Researcher: The target is a putative membrane protein from Photobacterium, possibly just one domain of it.

Target sequence: MVPASDLELSFTGDCWIDIRDANGKRLDTGIKKAGDVLKLDGAEPFKVVLGAPGVVTMSYQGKPVDLSRYPAGKVARLKLPQ

Starting nanobody, numbered sequentially: EVQLVESGGGVVQPGGSLRLSCVASRISIKDMYIAWYRQTPGNQRDWLATITDDGHPSYADSVKGRFTVSRDNAKNTVYLQMNSLRPEDTALYYCRDFLNDYWGQGTLVTVSS

The predicted pose of the binder on its target:
Amino acid sequence: MVPASDLELSFTGDCWIDIRDANGKRLDTGIKKAGDVLKLDGAEPFKVVLGAPGVVTMSYQGKPVDLSRYPAGKVARLKLPQ
Amino acid sequence: EVQLVESGGGVVQPGGSLRLSCVASRISIKDMYIAWYRQTPGNQRDWLATITDDGHPSYADSVKGRFTVSRDNAKNTVYLQMNSLRPEDTALYYCRDFLNDYWGQGTLVTVSS
């Protein structure tokens, strides 16, 4: 049995990201493309930067993260858990 | 009040090189992510490169291998080294405080014979 990843992200378009865990470990960074899928684990809380949140679907511990509060064209910066 | 100022633009022949600077005032860039964009008339600003607070660069495919972003925190400056320039690189170049969405006024680069 494989446990679910702490963070999962999928992309429908270009989006720059930077994701670090509580220990400062960079879990992933750079430009992501449509169709990319990330499954990431690390020490909570995670610091997440999304260059284009409108193209991102993200879940934390299997639960969807609401990204609708971020204005179009704006960078999202969030911690998980919130 | 924070201000980003781009400089280093100018006229260069195809195949040439330019180094752009983005200097921050009033606060240190050490915690900033800085991005470079360019804009041609009638078009949206195109993302080119981002450098993280600890110096990890990322590039758009259109400039990868030709452009290099770097930072010098002691000089409060981010650089964009542009090599192998082509006429299609002609644009107004902006730096951006990526996380707080603050932009400089831009520096013009013209690549022409």

Modeller: All the structures and binding outcomes here are computed, not measured.

Researcher: Does predicted binding survive Tyr33Arg with Ser58Gln?

Modeller: No, it weakens greatly. The binder's Tyr33, in CDR1, lies against target Trp16 and Asp18 and hydrogen-bonds to Asp18 and Arg20. Ser58, in CDR2, hydrogen-bonds to target Trp16. The variant cannot be placed reliably. Arginine may clash electrostatically with Arg20, but either mutation could be responsible. The starting design remains the current lead.

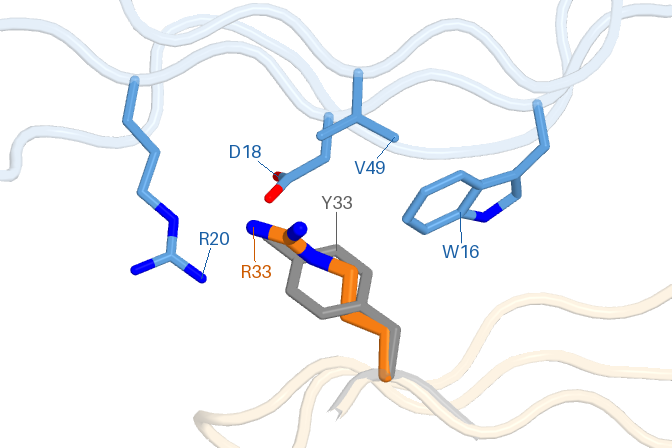
Tyr33Arg laid onto the earlier pose near target Trp16, Asp18 and Arg20, with the old side chain gray, the new orange and target residues blue. Each close-up shows one of several predicted models, with close polar atoms joined by dashes; the text follows the consensus of the predictions, so the two can differ.

Researcher: Might His56Phe, Ser58Asp and Leu99Val together be expected to bind more poorly?

Modeller: Yes, poorer binding is expected. The binder's His56, in CDR2, touches and hydrogen-bonds to target Arg26, while Leu99, in CDR3, rests on target Val49 and Arg77. With these and the Ser58 contact altered, the binding geometry is uncertain, and no single cause stands out.

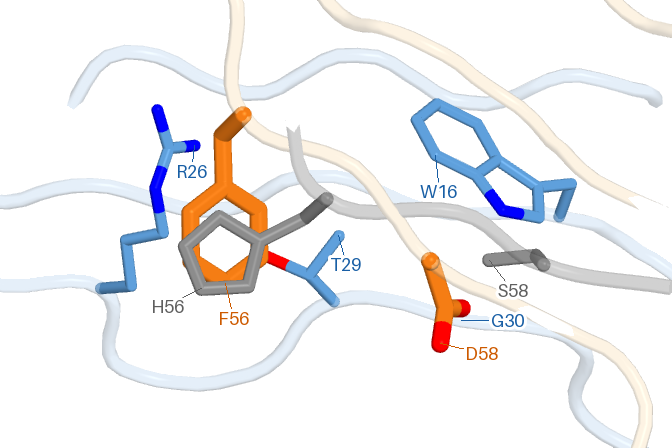
His56Phe and Ser58Asp with target Trp16, Arg26 and Thr29.

Researcher: Gain, loss or no change from Thr52Asp?

Modeller: A large predicted loss. The binder's Thr52, in CDR2, sits against target Trp16, and the variant finds no dependable fit. Aspartate probably replaces a partly nonpolar contact with a charge that is costly to bury.

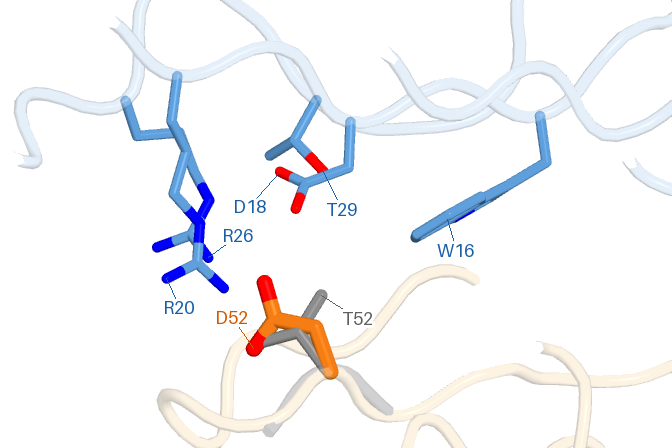
Thr52Asp laid onto the earlier pose near target Trp16 and Asp18.

Researcher: Is Ser58Arg with Leu99Ala predicted to be the better binder?

Modeller: No, it is predicted to be far worse, with no clear placement. Arginine is much longer than the serine that bonds to target Trp16, and alanine offers little surface to target Val49 and Arg77. Either could matter.

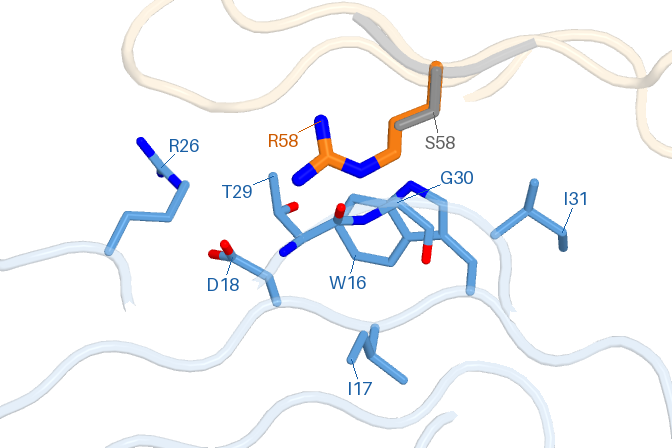
Ser58Arg laid onto the earlier pose near target Trp16, Thr29 and Ile31.

Researcher: Does modelled binding hold up under Tyr33Phe, Thr50Ser and Phe98Ser?

Modeller: No, it falls sharply, and the complex is unresolved. All three binder positions touch target Trp16. Position 33 loses its hydrogen-bonding hydroxyl, Thr50 in CDR2 loses a methyl, and Phe98 in CDR3 loses the ring that also meets target Gly51 and Val75. Together they plausibly strip away too much contact.

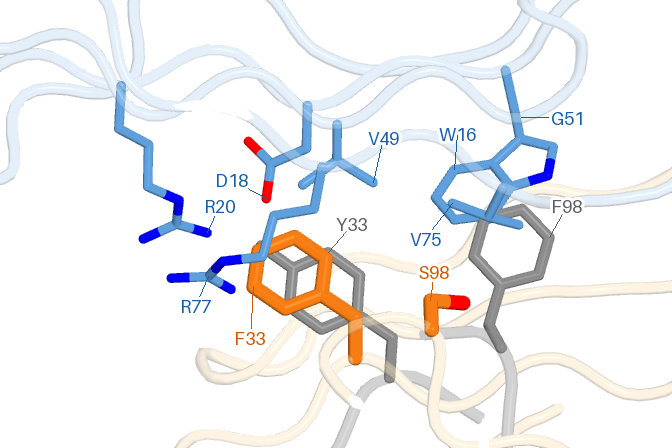
Tyr33Phe and Phe98Ser with target Trp16, Asp18 and Val75.

Researcher: Should we expect poorer binding from Tyr59Ala with Arg96Glu?

Modeller: Yes, much poorer binding is expected, with no trustworthy arrangement. The binder's Tyr59, in CDR2, makes no lasting target contact, and Arg96, in CDR3, only grazes target Val75. The contacts do not explain this result.

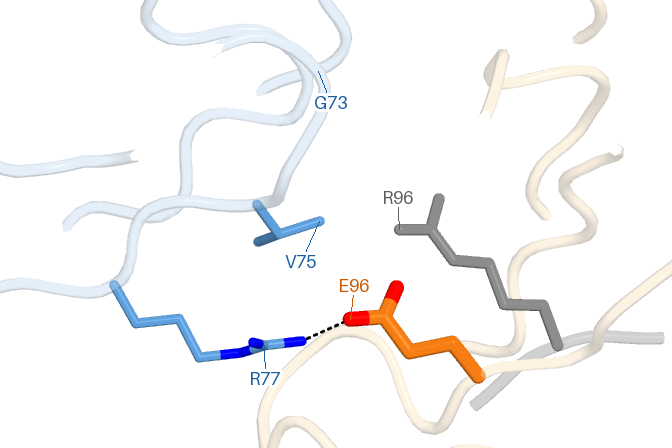
Arg96Glu with target Gly73, Val75 and Arg77.

Researcher: Gain, loss or no change from Thr50Trp with Thr52Ile?

Modeller: A large loss is predicted. Both binder threonines lie against target Trp16, and the variant does not settle into place. The added bulk, especially tryptophan's, may crowd that ring, though the mutations are not separated.

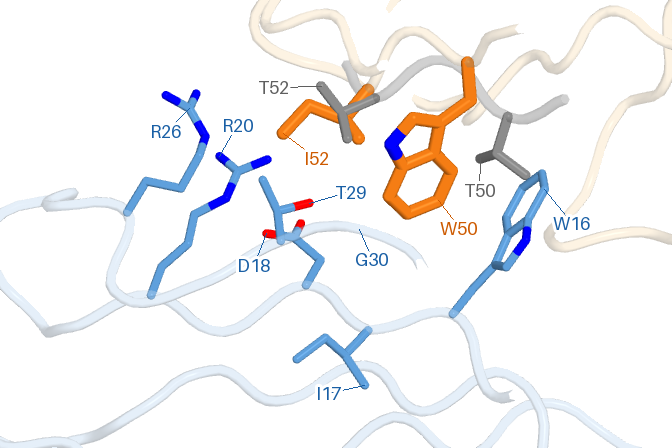
Thr50Trp and Thr52Ile with target Trp16, Asp18 and Thr29.

Researcher: Do Ser58Val, Phe98Leu and Asp101Leu give a better predicted binder?

Modeller: No, a worse one, with an uncertain pose. Valine cannot make serine's side-chain hydrogen bond to target Trp16, and position 98 loses its aromatic face. The binder's Asp101, in CDR3, gives up the charge behind its salt bridge to target Lys74. Any of these may contribute.

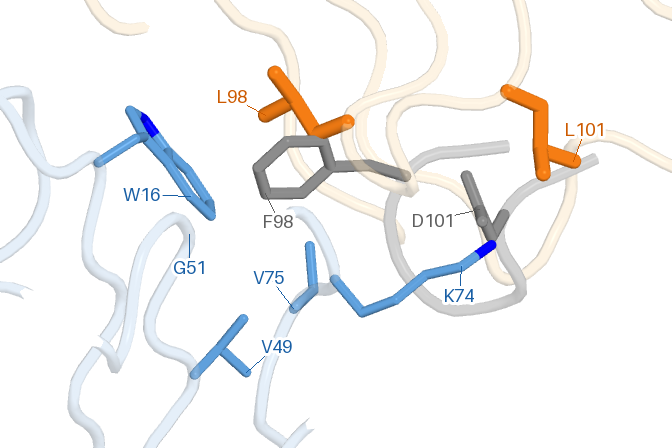
Phe98Leu and Asp101Leu with target Trp16, Lys74 and Val75.

Researcher: Does predicted binding survive Asp54Leu, Phe98Ile and Asn100Asp?

Modeller: No, it weakens greatly, leaving no reliable new contacts. The binder's Asp54, in CDR2, forms salt bridges with target Arg20 and Arg26, which leucine cannot do. Isoleucine removes the ring beside target Trp16, while Asn100, in CDR3, has no stable contact to lose. The effects cannot be separated.

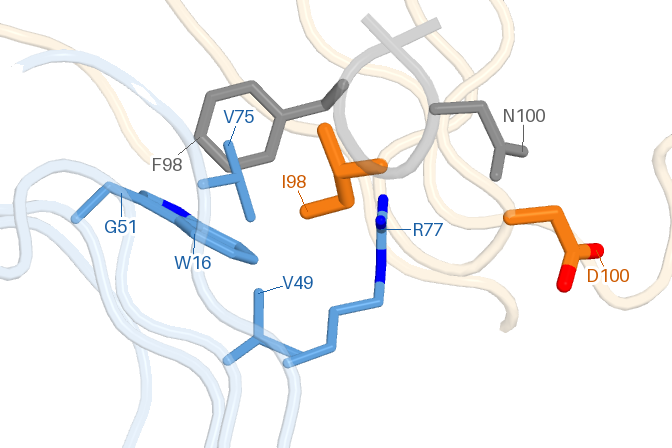
Phe98Ile and Asn100Asp with target Trp16, Val75 and Arg77.

Researcher: Might Ser58Ala, Phe98Gly and Leu99Val be expected to bind more poorly?

Modeller: Yes, far poorer binding is expected, and the placement is unclear. Every side chain shrinks, removing the hydroxyl and ring beside target Trp16 and shortening the reach toward target Val49. Glycine may also loosen CDR3.

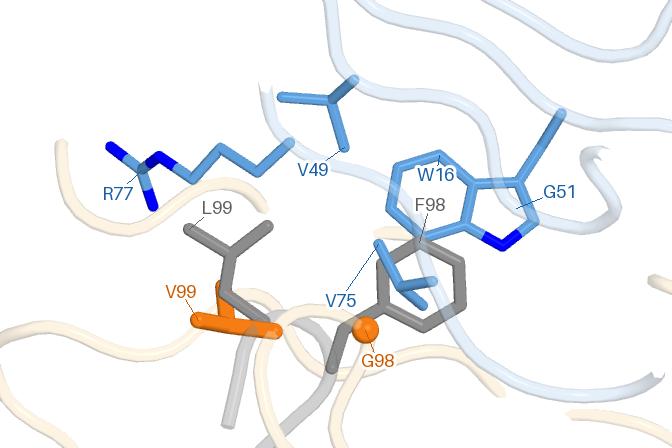
Phe98Gly and Leu99Val with target Trp16, Val49 and Val75.

Researcher: Gain, loss or no change from Asn100Asp alone?

Modeller: Essentially no predicted change. Neither side chain holds a steady target contact, although the binder's His56 now touches target Thr29. The new charge apparently finds no partner. The starting design is still the current lead.

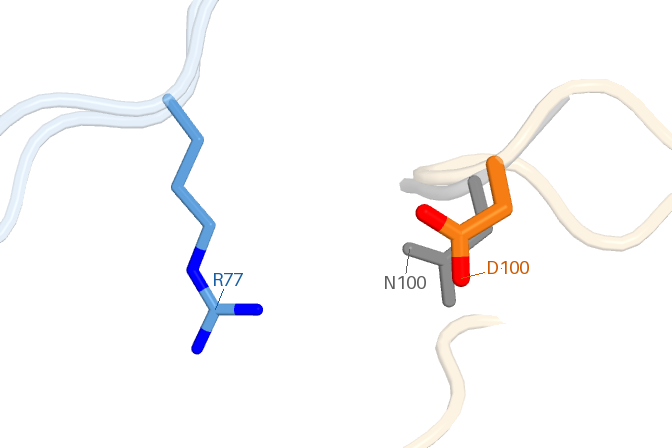
Asn100Asp with target Arg77.

Researcher: Is the His56Phe, Ser58Asp and Phe98Tyr variant predicted to be the better binder?

Modeller: Yes, it is predicted better and becomes the current lead. The binder's Phe56 gives up the hydrogen bond to target Arg26 but lies against both Arg26 and Thr29. Asp58 keeps the hydrogen bond to target Trp16, and Tyr98 keeps a ring against Trp16 and Val75, though not Gly51. Binder framework residue Trp47 loses its Trp16 contact.

Phenylalanine may suit the arginine's flat face, and aspartate can accept a bond from tryptophan's NH. The first two mutations fared worse alongside Leu99Val, so the third mutation matters, but that could reflect adding Tyr98, keeping Leu99 or both.

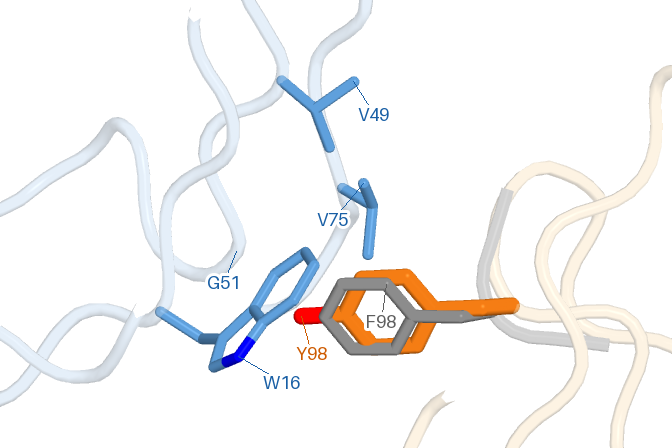
Phe98Tyr with target Trp16, Gly51 and Val75.

Researcher: Does predicted binding survive Asn100Asp on this lead?

Modeller: No, it weakens. The binder's Asp100 forms a salt bridge with target Arg77, where asparagine has no steady contact. That does not explain the decline, and it shows that a new charge pair need not improve a prediction. The current lead stays.

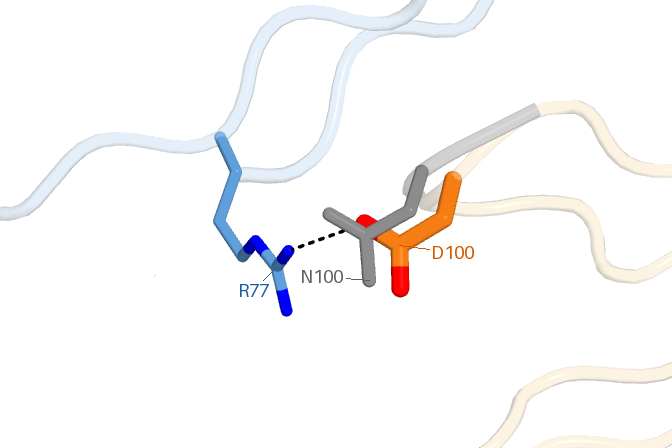
Asn100Asp with target Arg77.

Researcher: Might Leu99Val alone be expected to bind more poorly?

Modeller: Yes, much more poorly in the prediction, with no dependable pose. In this lead, the binder may rely on leucine's longer reach to target Val49 and Arg77.

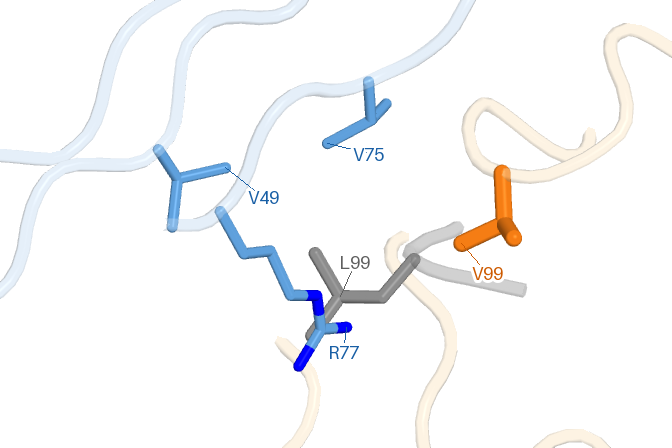
Leu99Val with target Val49, Val75 and Arg77.

Researcher: Gain, loss or no change from Thr50Ile with Asn100Asp?

Modeller: A large predicted gain, and both mutations enter the current lead. The binder's Ile50 lies against target Trp16 as threonine did, Thr52 regains contact with that ring, and Asp100 pairs with target Arg77. Asn100Asp alone was worse on the same lead, so Thr50Ile makes the difference, by itself or in concert with it. Isoleucine probably offers a better nonpolar surface without tryptophan's bulk.

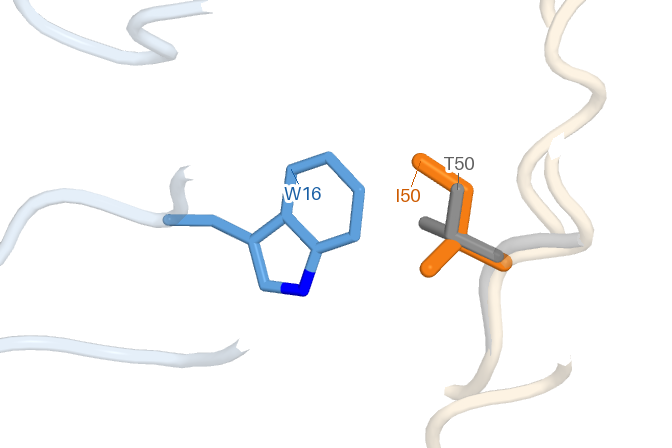
Thr50Ile with target Trp16.

Researcher: Is the Asp54Tyr variant predicted to be the better binder here?

Modeller: No, it is predicted comparable. Tyrosine trades the salt bridges to target Arg20 and Arg26 for close contact with both and with target Asp18, to which it also hydrogen-bonds. Elsewhere, binder Tyr33 loses its bond to Arg20, Thr52 leaves target Trp16, and binder Asp53 loses a salt bridge to target Lys47. Gains and losses seem to cancel, and Asp54 stays.

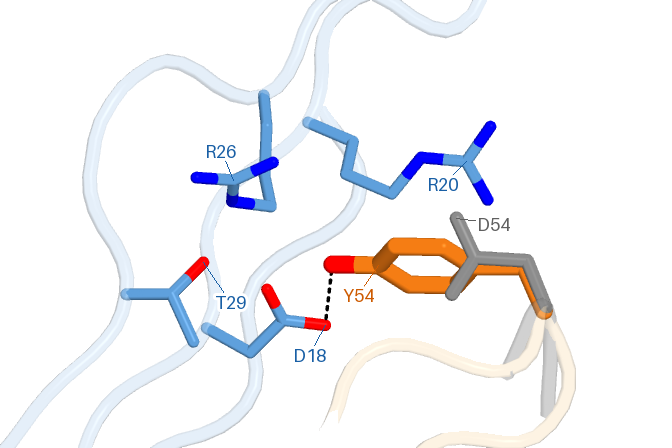
Asp54Tyr with target Asp18, Arg20 and Arg26.

Researcher: Does modelled binding withstand Tyr33His, Asp54Thr and Asp101Gly?

Modeller: No, it drops steeply, and the fit is uncertain. Histidine is shorter than the tyrosine that spans target Trp16, Asp18, Arg20 and now Val49. The other mutations remove charges that pair with target Arg20, Arg26 and Lys74. Since tyrosine is tolerated at binder position 54, losing that charge is probably not the whole explanation.

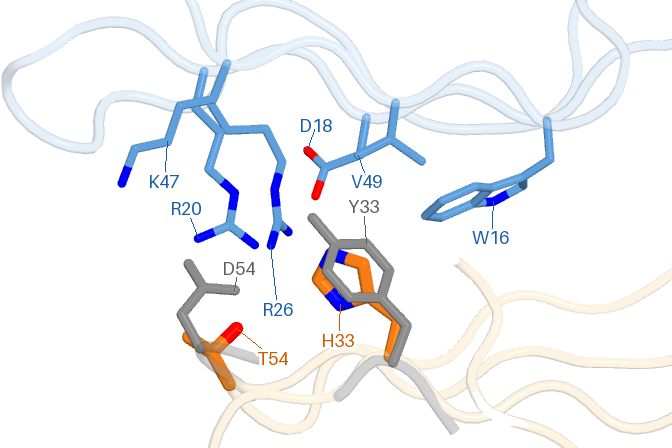
Tyr33His and Asp54Thr with target Trp16, Asp18, Arg20 and Arg26.

Researcher: Might Leu99Val be expected to bind more poorly on the current lead?

Modeller: No, it is predicted to bind better, and it is kept. Valine leaves target Val49 but still touches target Arg77. That arginine gains a hydrogen bond to the backbone of binder Asp31, in CDR1, and contact with binder Tyr33, although binder Asp53 comes close to the like-charged target Asp18.

The smaller side chain may let Arg77 settle against CDR1. The same mutation was far worse before Ile50 and Asp100 arrived, so its predicted value depends on its surroundings.

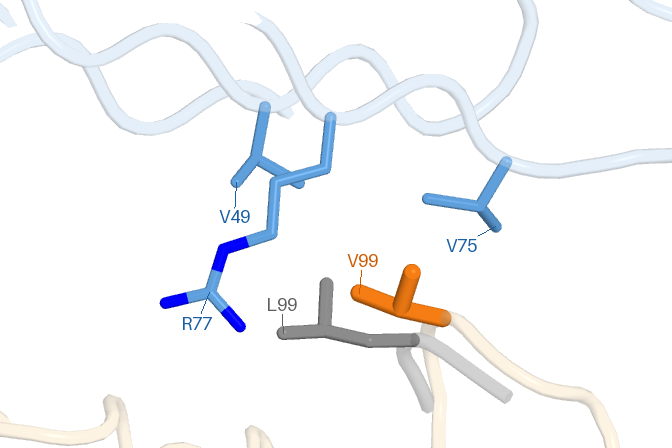
Leu99Val with target Val49, Val75 and Arg77.

Researcher: Which design is best overall?

Modeller: The one from that step, carrying Thr50Ile, His56Phe, Ser58Asp, Phe98Tyr, Leu99Val and Asn100Asp. It is predicted to bind far better than the start, with a confidently modelled interface.

Final sequence: EVQLVESGGGVVQPGGSLRLSCVASRISIKDMYIAWYRQTPGNQRDWLAIITDDGFPDYADSVKGRFTVSRDNAKNTVYLQMNSLRPEDTALYYCRDYVDDYWGQGTLVTVSS

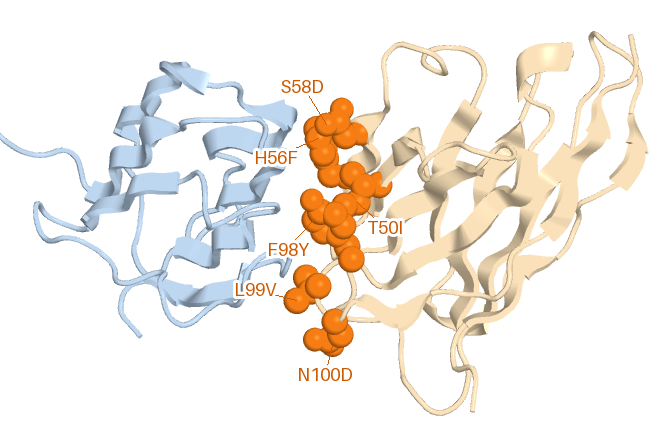
The final complex, with the target pale blue, the binder pale orange and side chains that differ from the start as orange spheres.

Researcher: What does this target want from a binder?

Modeller: The predictions favor a close fit around target Trp16. The binder supplies aromatic rings at 33 and 98, isoleucine at 50, threonine at 52 and a small hydrogen-bonding side chain at 58. Tyr33 also bonds to target Asp18 and Arg20, and every variant replacing it fares much worse, though always with other mutations present.

Around that core, they favor acidic binder residues at 53 and 54 facing the target's basic side chains, with tyrosine a comparable option at 54. The best design also lays Phe56 against target Arg26 and Thr29, and Val99 against target Arg77. Valine there and aspartate at 100 are favored only in combination with Ile50.

The clearest thing to avoid is aspartate at binder position 52. Combinations that remove the ring at 98, put long side chains at 58, enlarge both 50 and 52, or drop Asp101 are also disfavored. A predicted salt bridge alone is not enough reason to keep a mutation.